Mutating a nanobody at its interface with a DUF4160 protein

The starting design was a nanobody modelled against a DUF4160 domain-containing protein, lying across the target's strands and neighbouring loops. Its residues are numbered sequentially, without an antibody numbering scheme.

Target sequence: MVSIFEKKDPRRNWRGYDFILRPGEFAEDPNKEIHIHVIGEKGSMKVRLNPPERDKSQETDLSLSEQRKIEKFIQENLTDIKQKIKKELTNRNIKTNRPF

Starting nanobody: QVQLQESGGGLVQPGGSLRLSCAASGFDFSNYWMGWFRQAPGKEREFVAASSYEFPLTNYADSVKGRFTISTDNAKNTVYLQMNSLNSGDTAVYYCAAQDIYAPSRRRPKSYAYWGQGTQVTVSS

In silico complex, binder last:
Amino acid sequence: MVSIFEKKDPRRNWRGYDFILRPGEFAEDPNKEIHIHVIGEKGSMKVRLNPPERDKSQETDLSLSEQRKIEKFIQENLTDIKQKIKKELTNRNIKTNRPF
Amino acid sequence: QVQLQESGGGLVQPGGSLRLSCAASGFDFSNYWMGWFRQAPGKEREFVAASSYEFPLTNYADSVKGRFTISTDNAKNTVYLQMNSLNSGDTAVYYCAAQDIYAPSRRRPKSYAYWGQGTQVTVSS
Repeated sequence: MVSIFEKKDPRRNWRGYDFILRPGEFAEDPNKEIHIHVIGEKGSMKVRLNPPERDKSQETDLSLSEQRKIEKFIQENLTDIKQKIKKELTNRNIKTNRPF
Repeated sequence: QVQLQESGGGLVQPGGSLRLSCAASGFDFSNYWMGWFRQAPGKEREFVAASSYEFPLTNYADSVKGRFTISTDNAKNTVYLQMNSLNSGDTAVYYCAAQDIYAPSRRRPKSYAYWGQGTQVTVSS
């Protein structure tokens, strides 16, 4: 797993959430939609990026209010988040078939 | 094979303290959320506390917040529950459980893949 924000980034651990890429998921399935994991004290959620939206295939214990805050935060940082994901996948020689 | 084994239960007076231990084998628990649940006779299994070593996050049920402390020792692959200021409402079988760190819920028993056998805690007046 890879943290989207480096340890010194002020967005690291924003509101008690960690934003995580799992590069291996995309190595195993190049057709998998690009997403990140948001890990918090009450649970985790998966967020798609085009547009930023919780993946509703799994329930979460995060409140709707917190889900909306997380989605808004991702939207506000979306270009930077996508660039960090592209860099990480490129460094690992992982190719994806779905644009993001 | 993944195994979880609780220990440290027993009989204690109201206001007393106990420390529960959960030894994990067959996996590196640093990649998991470790949880404590409890079940009193005739009641459903309820969430007590959960912790992740990797993100150092914790989650406590409101009924135990301030009295119970979850902690880990990664070198021993062991999670602990320090229980202070015990009262009769804390009497239950306490279970250790594990889920991967991506699980959607820290509090739902269904989100935990591995379970110990339980250890009895009895708070008697």

The binder's Phe55 in CDR2 and Tyr102 in CDR3 covered a largely hydrophobic target patch around Ile20 and Ile39. Other CDR3 residues bonded to the target's Gly40 to Ser44 stretch and its acidic Glu59 and Asp61. All structures and effects here came from comparing computer predictions, and none was measured. Each trial mutated the working design, the best one so far.

Trial 1 introduced R106Y, and predicted binding was greatly reduced. Arg106 in CDR3 had hydrogen-bonded to the target's Gly40, Lys42 and Ser44. The variant could not be placed reliably, but a rigid tyrosine probably could not replace arginine's long reach and multiple hydrogen-bond donors.

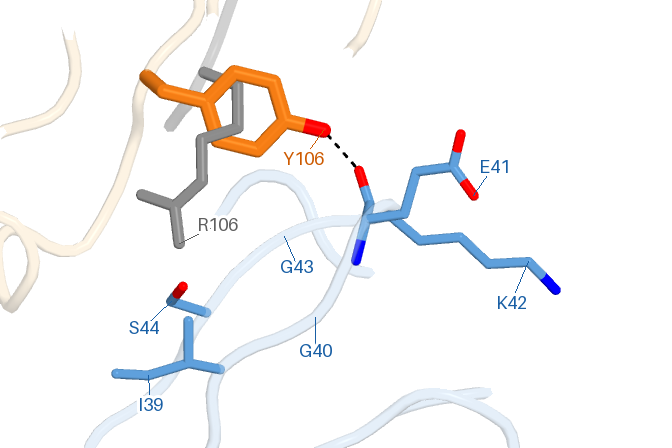
R106Y near target residues Ile39 to Ser44, with the old side chain gray, the new one orange and the target blue. The close-ups each come from a single predicted structure, whose polar contacts are dashed; a bond that most other predictions lack is treated as absent in the text.

In trial 2, F55L+P104Y underperformed in silico. The binder's Phe55 had touched target Met1, Asp18, Ile20 and Ile39, while Pro104 lay against target Glu59 and Thr60. A smaller hydrophobe at one site or a bulky ring at the other could have been responsible, and the uncertain pose did not distinguish them.

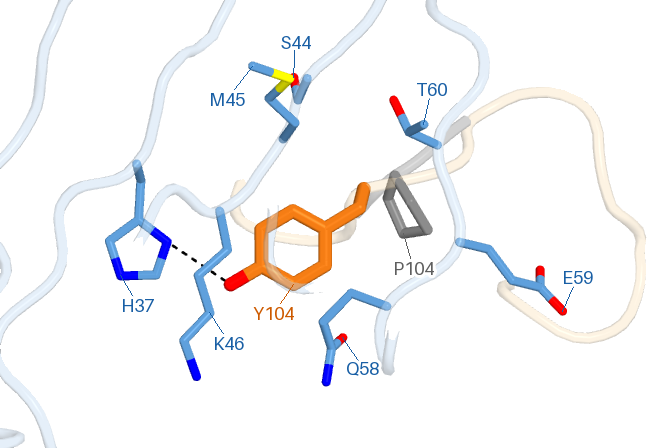
P104Y with target residues including Ser44, Gln58, Glu59 and Thr60.

With N59L in trial 3, predicted binding was reduced. Asn59 in CDR2 had hydrogen-bonded to the backbone of target Glu41. Leucine's side chain cannot make that bond, a plausible cause, although the variant's position remained unclear.

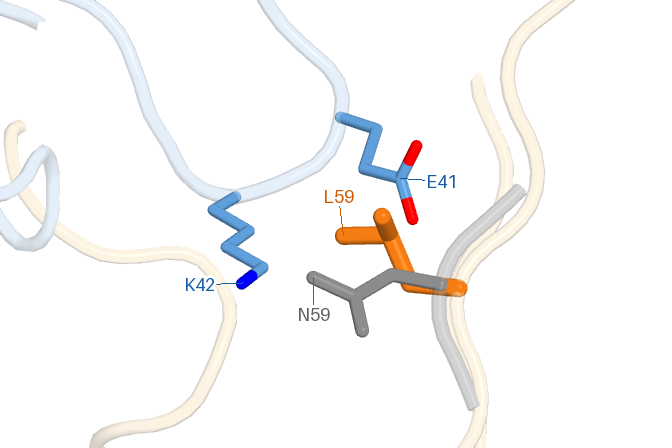
N59L near target Glu41 and Lys42, with the variant laid onto the earlier design's pose.

Trial 4 combined Y102P+A103Q and underperformed badly in silico. The binder's Tyr102 had rested against target Arg22, His37 and Ile39, and Ala103 had paired its backbone with target Ser44. No dependable pose emerged. Proline removes the aromatic ring and constrains the backbone, but glutamine may also have contributed.

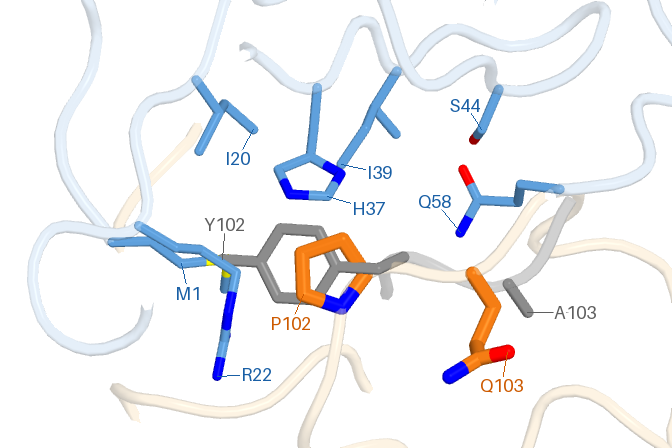
Y102P+A103Q with target residues including Ile20, Arg22, His37, Ile39 and Ser44.

N59H+R106P, in trial 5, reduced predicted binding sharply. It replaced two binder residues that had bonded to the target's Gly40 to Ser44 stretch. Proline has neither arginine's side-chain donors nor a backbone NH, though the paired change and unresolved pose left the blame uncertain.

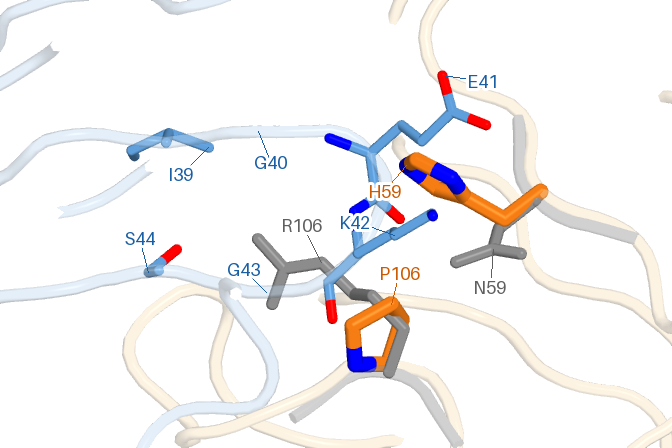
N59H+R106P near target residues Ile39 to Ser44, with the variant laid onto the earlier design's pose.

Trial 6 tested L57P, which underperformed by a wide margin in silico. Leu57 in CDR2 had sat against target Gly40, whose lack of a side chain allows a close approach. The prediction settled on no clear arrangement; proline may have lost this fit or distorted CDR2.

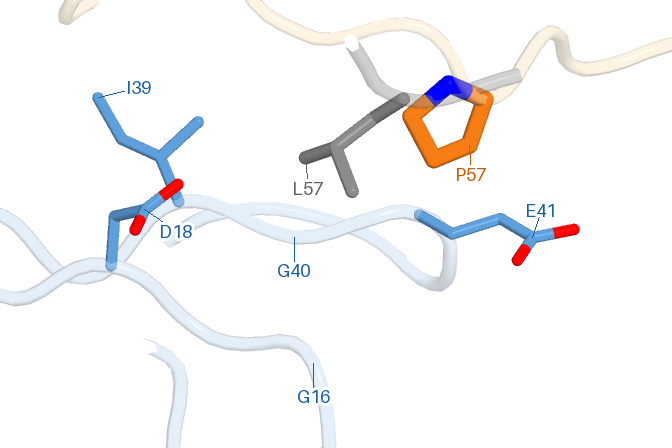
L57P with target residues including Asp18, Ile39, Gly40 and Glu41.

After W33S in trial 7, predicted binding was much reduced. Trp33 in CDR1 had leaned against target Glu41. The serine variant could not be positioned with confidence, but so small a residue would cover little of that surface and might leave nearby binder loops less supported.

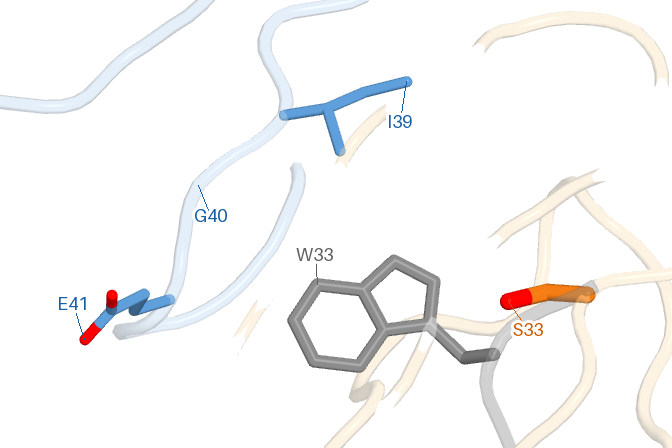
W33S beside target Ile39, Gly40 and Glu41.

Trial 8, W33R+R108H, also underperformed heavily in silico. Besides removing the binder's tryptophan, it replaced CDR3 Arg108, which had formed salt bridges with target Glu59 and Asp61. Histidine is shorter and mostly uncharged, so it probably suited those acids less well. With two mutations and no trustworthy pose, neither could be singled out.

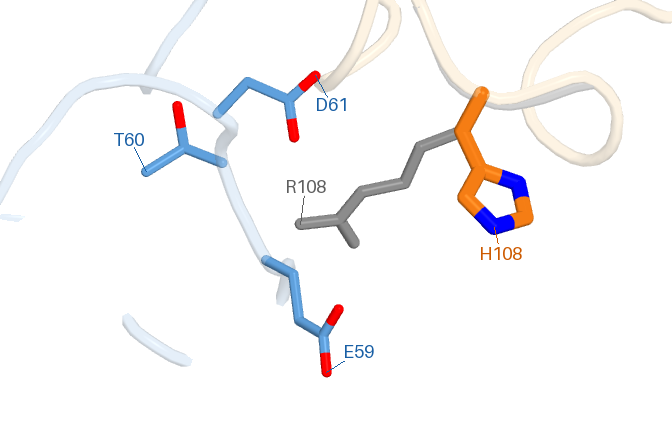
R108H near target Glu59, Thr60 and Asp61, with the variant laid onto the earlier design's pose.

For E54D+I101A in trial 9, predicted binding was reduced. The binder's Glu54 in CDR2 and Ile101 in CDR3 had both touched target Met1. Shortening them may have uncovered that methionine, though the pose was too uncertain to tell. None of the mutations so far was kept.

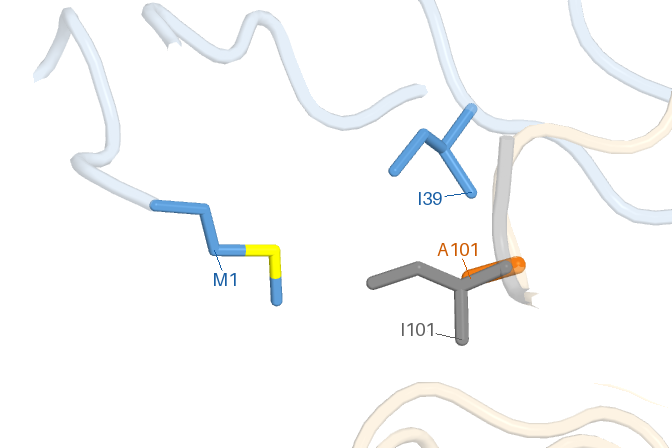
I101A beside target Met1 and Ile39.

Trial 10 introduced S105H, which outperformed the starting design in silico. Like serine, histidine at this CDR3 position touched and hydrogen-bonded to target Asp61, while the binder's Leu57 gained contact with target Ile39. A larger polar side chain may have fitted the acidic loop better, but the contacts explained little. This variant became the working design.

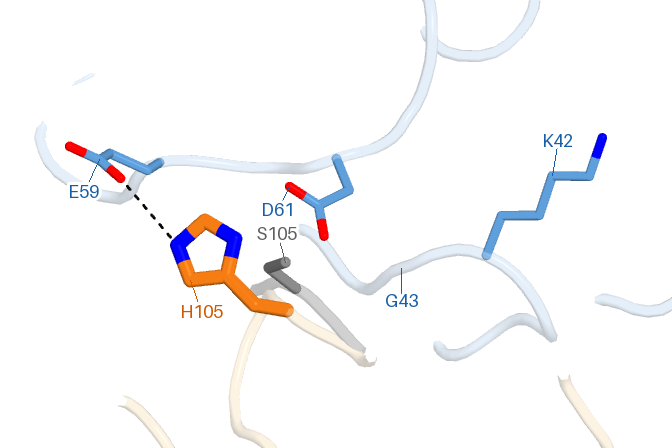
S105H with target Lys42, Gly43, Glu59 and Asp61.

In trial 11, Y102F greatly improved predicted binding. Phenylalanine met the same target residues as tyrosine had in the working design: Met1, Ile20, Arg22, His37 and Ile39. Removing the hydroxyl may have avoided burying a polar group in this largely hydrophobic patch. Elsewhere, the binder's Asp100 gained a salt bridge with target Arg22, and Arg106 bonded to the backbone of target Glu41 as Asn59 let go of it. Y102F was carried forward alongside S105H.

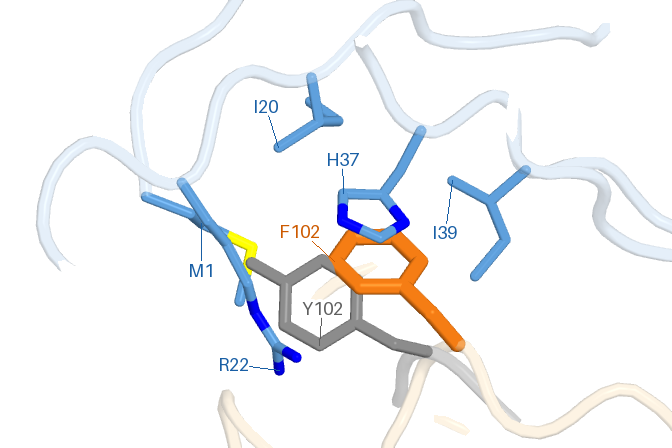
Y102F among target Met1, Ile20, Arg22, His37 and Ile39.

With P104Q in trial 12, predicted binding was greatly reduced. The binder's Pro104 had lain against target Gln58 and Glu59. Glutamine instead touched target Glu59 and Thr60 and hydrogen-bonded to Ser44 and Asp61, while the binder's Arg106 lost its own bond to Ser44. The new bonds may have come at the expense of a better arrangement, and the mutation was dropped.

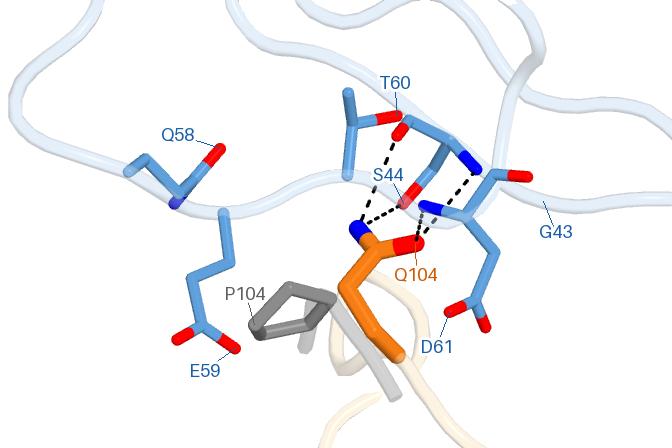
P104Q with target residues including Ser44, Gln58, Glu59, Thr60 and Asp61.

Trial 13 tested P104Q+H105S, which outperformed the working design in silico. The binder's Gln104 now lay along target Met45, Lys46, Arg54, Gln58 and Thr60, hydrogen-bonding to Arg54 and to the backbones of Lys46 and Asp55. The restored Ser105 kept the bond to target Asp61 but gave up histidine's contacts with Glu59. Only position 105 differed from trial 12, so the smaller neighbour apparently let glutamine reach a more suitable site. The working design now carried Y102F+P104Q.

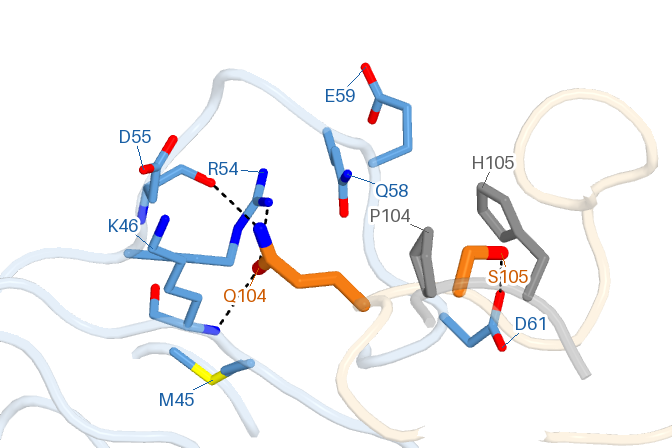
P104Q+H105S with target residues including Met45, Lys46, Arg54, Asp55 and Asp61.

E54I+Q104N underperformed in silico in trial 14. The binder's Ile54 touched target Met1 as glutamate had. Asn104, one carbon shorter than glutamine, reached only target Met45 and Gln58, losing the bonds to Lys46, Arg54, Asp55 and Thr60. Lost reach was the likelier cause, though the mutations were not tested separately. Neither was kept.

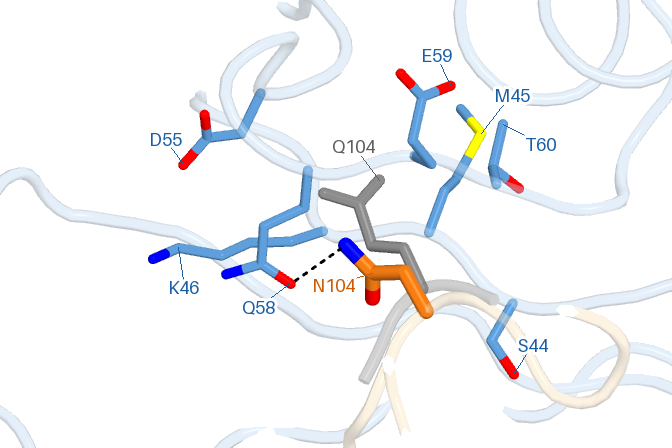
Q104N with target residues including Met45, Lys46, Asp55 and Gln58.

Trial 15 tried S111Y, and predicted binding was essentially unchanged. Ser111 in CDR3 had made no consistent target contact, whereas tyrosine touched target Gln58 and Glu59 and bonded to the latter's backbone. The binder's Arg108 gained a salt bridge with target Glu59, but Arg107 lost its backbone bond to target Asp61. Gains and losses may have cancelled, and serine stayed.

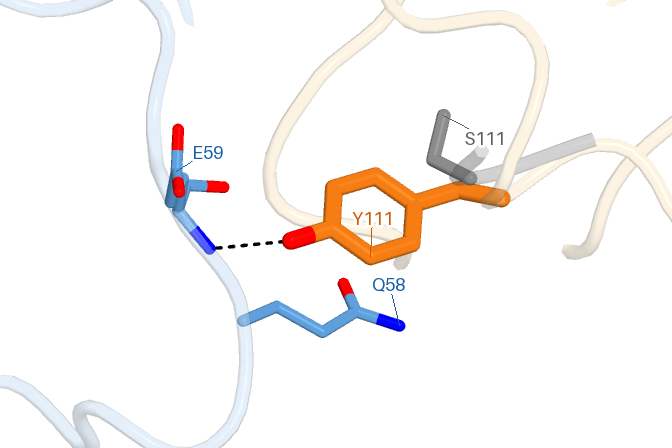
S111Y beside target Gln58 and Glu59.

In trial 16, R106N reduced predicted binding. The binder's Arg106 had bonded to target Ser44 and the backbones of Gly40, Glu41 and Gly43. Asparagine kept only the bond from its own backbone to target Asp61, and the binder's Asn59 and Asp100 also lost their bonds. Polarity without arginine's length and charge seemed insufficient, so arginine remained.

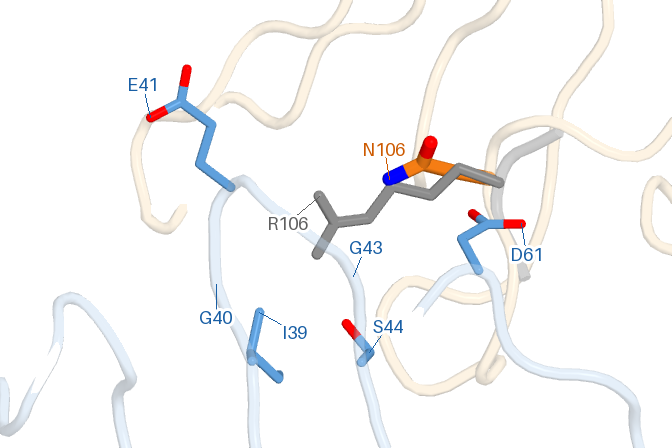
R106N with target residues including Gly40, Glu41, Gly43, Ser44 and Asp61.

F29V+N31D, in trial 17, left predicted binding about the same. Neither CDR1 position held a steady target contact before or after, which probably explained the tolerance, although the binder's Phe55 slipped off target Ile20. The pair was not adopted.

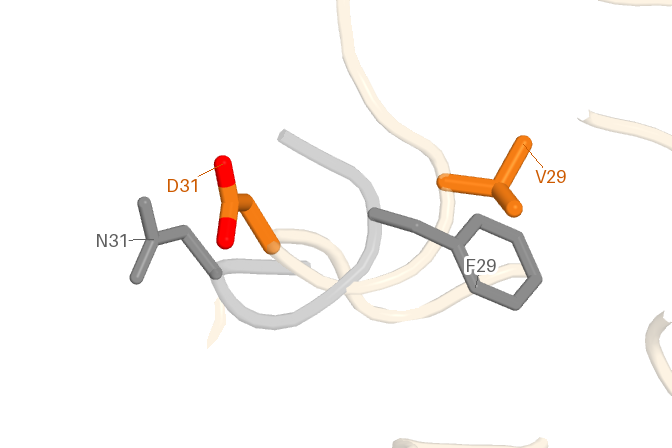
F29V+N31D, with no target residue close enough to be drawn.

The best design overall was that of trial 13, differing from the start by Y102F+P104Q. It far outperformed the starting design in silico, and its interface was predicted with confidence.

Final nanobody: QVQLQESGGGLVQPGGSLRLSCAASGFDFSNYWMGWFRQAPGKEREFVAASSYEFPLTNYADSVKGRFTISTDNAKNTVYLQMNSLNSGDTAVYYCAAQDIFAQSRRRPKSYAYWGQGTQVTVSS

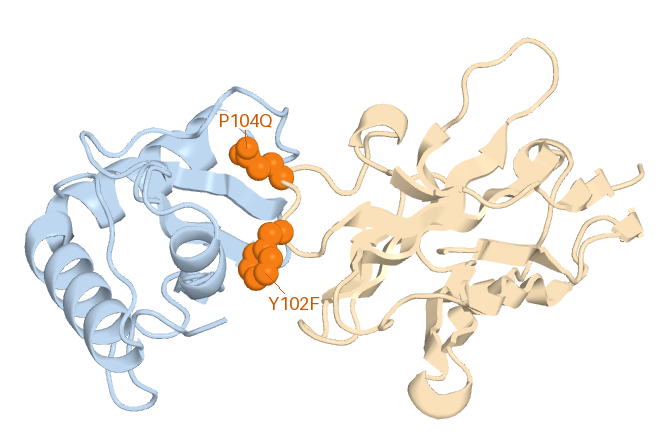
The final complex, with the target pale blue, the binder pale orange and side chains that differ from the start as orange spheres.

Against this target, the predictions favored three main anchors in CDR3. Binder position 102 did best with an aromatic ring lacking a hydroxyl, set against the target's Ile20 and Ile39 patch. Position 106 favored arginine, long enough to bond along the target's Gly40 to Ser44 stretch. Position 104 favored glutamine reaching target Lys46, Arg54 and Asp55, provided position 105 held a small serine bonded to target Asp61.

Around these, the predictions supported keeping the binder's Trp33, Leu57 and Asn59 near target Gly40 and Glu41 and, less certainly because they changed only in pairs, Phe55, Ile101 and Arg108. They argued against new prolines in the contacting loops, against shrinking Trp33 or Arg106, and against placing His105 beside Gln104. Extra contacts alone did not ensure better predicted binding.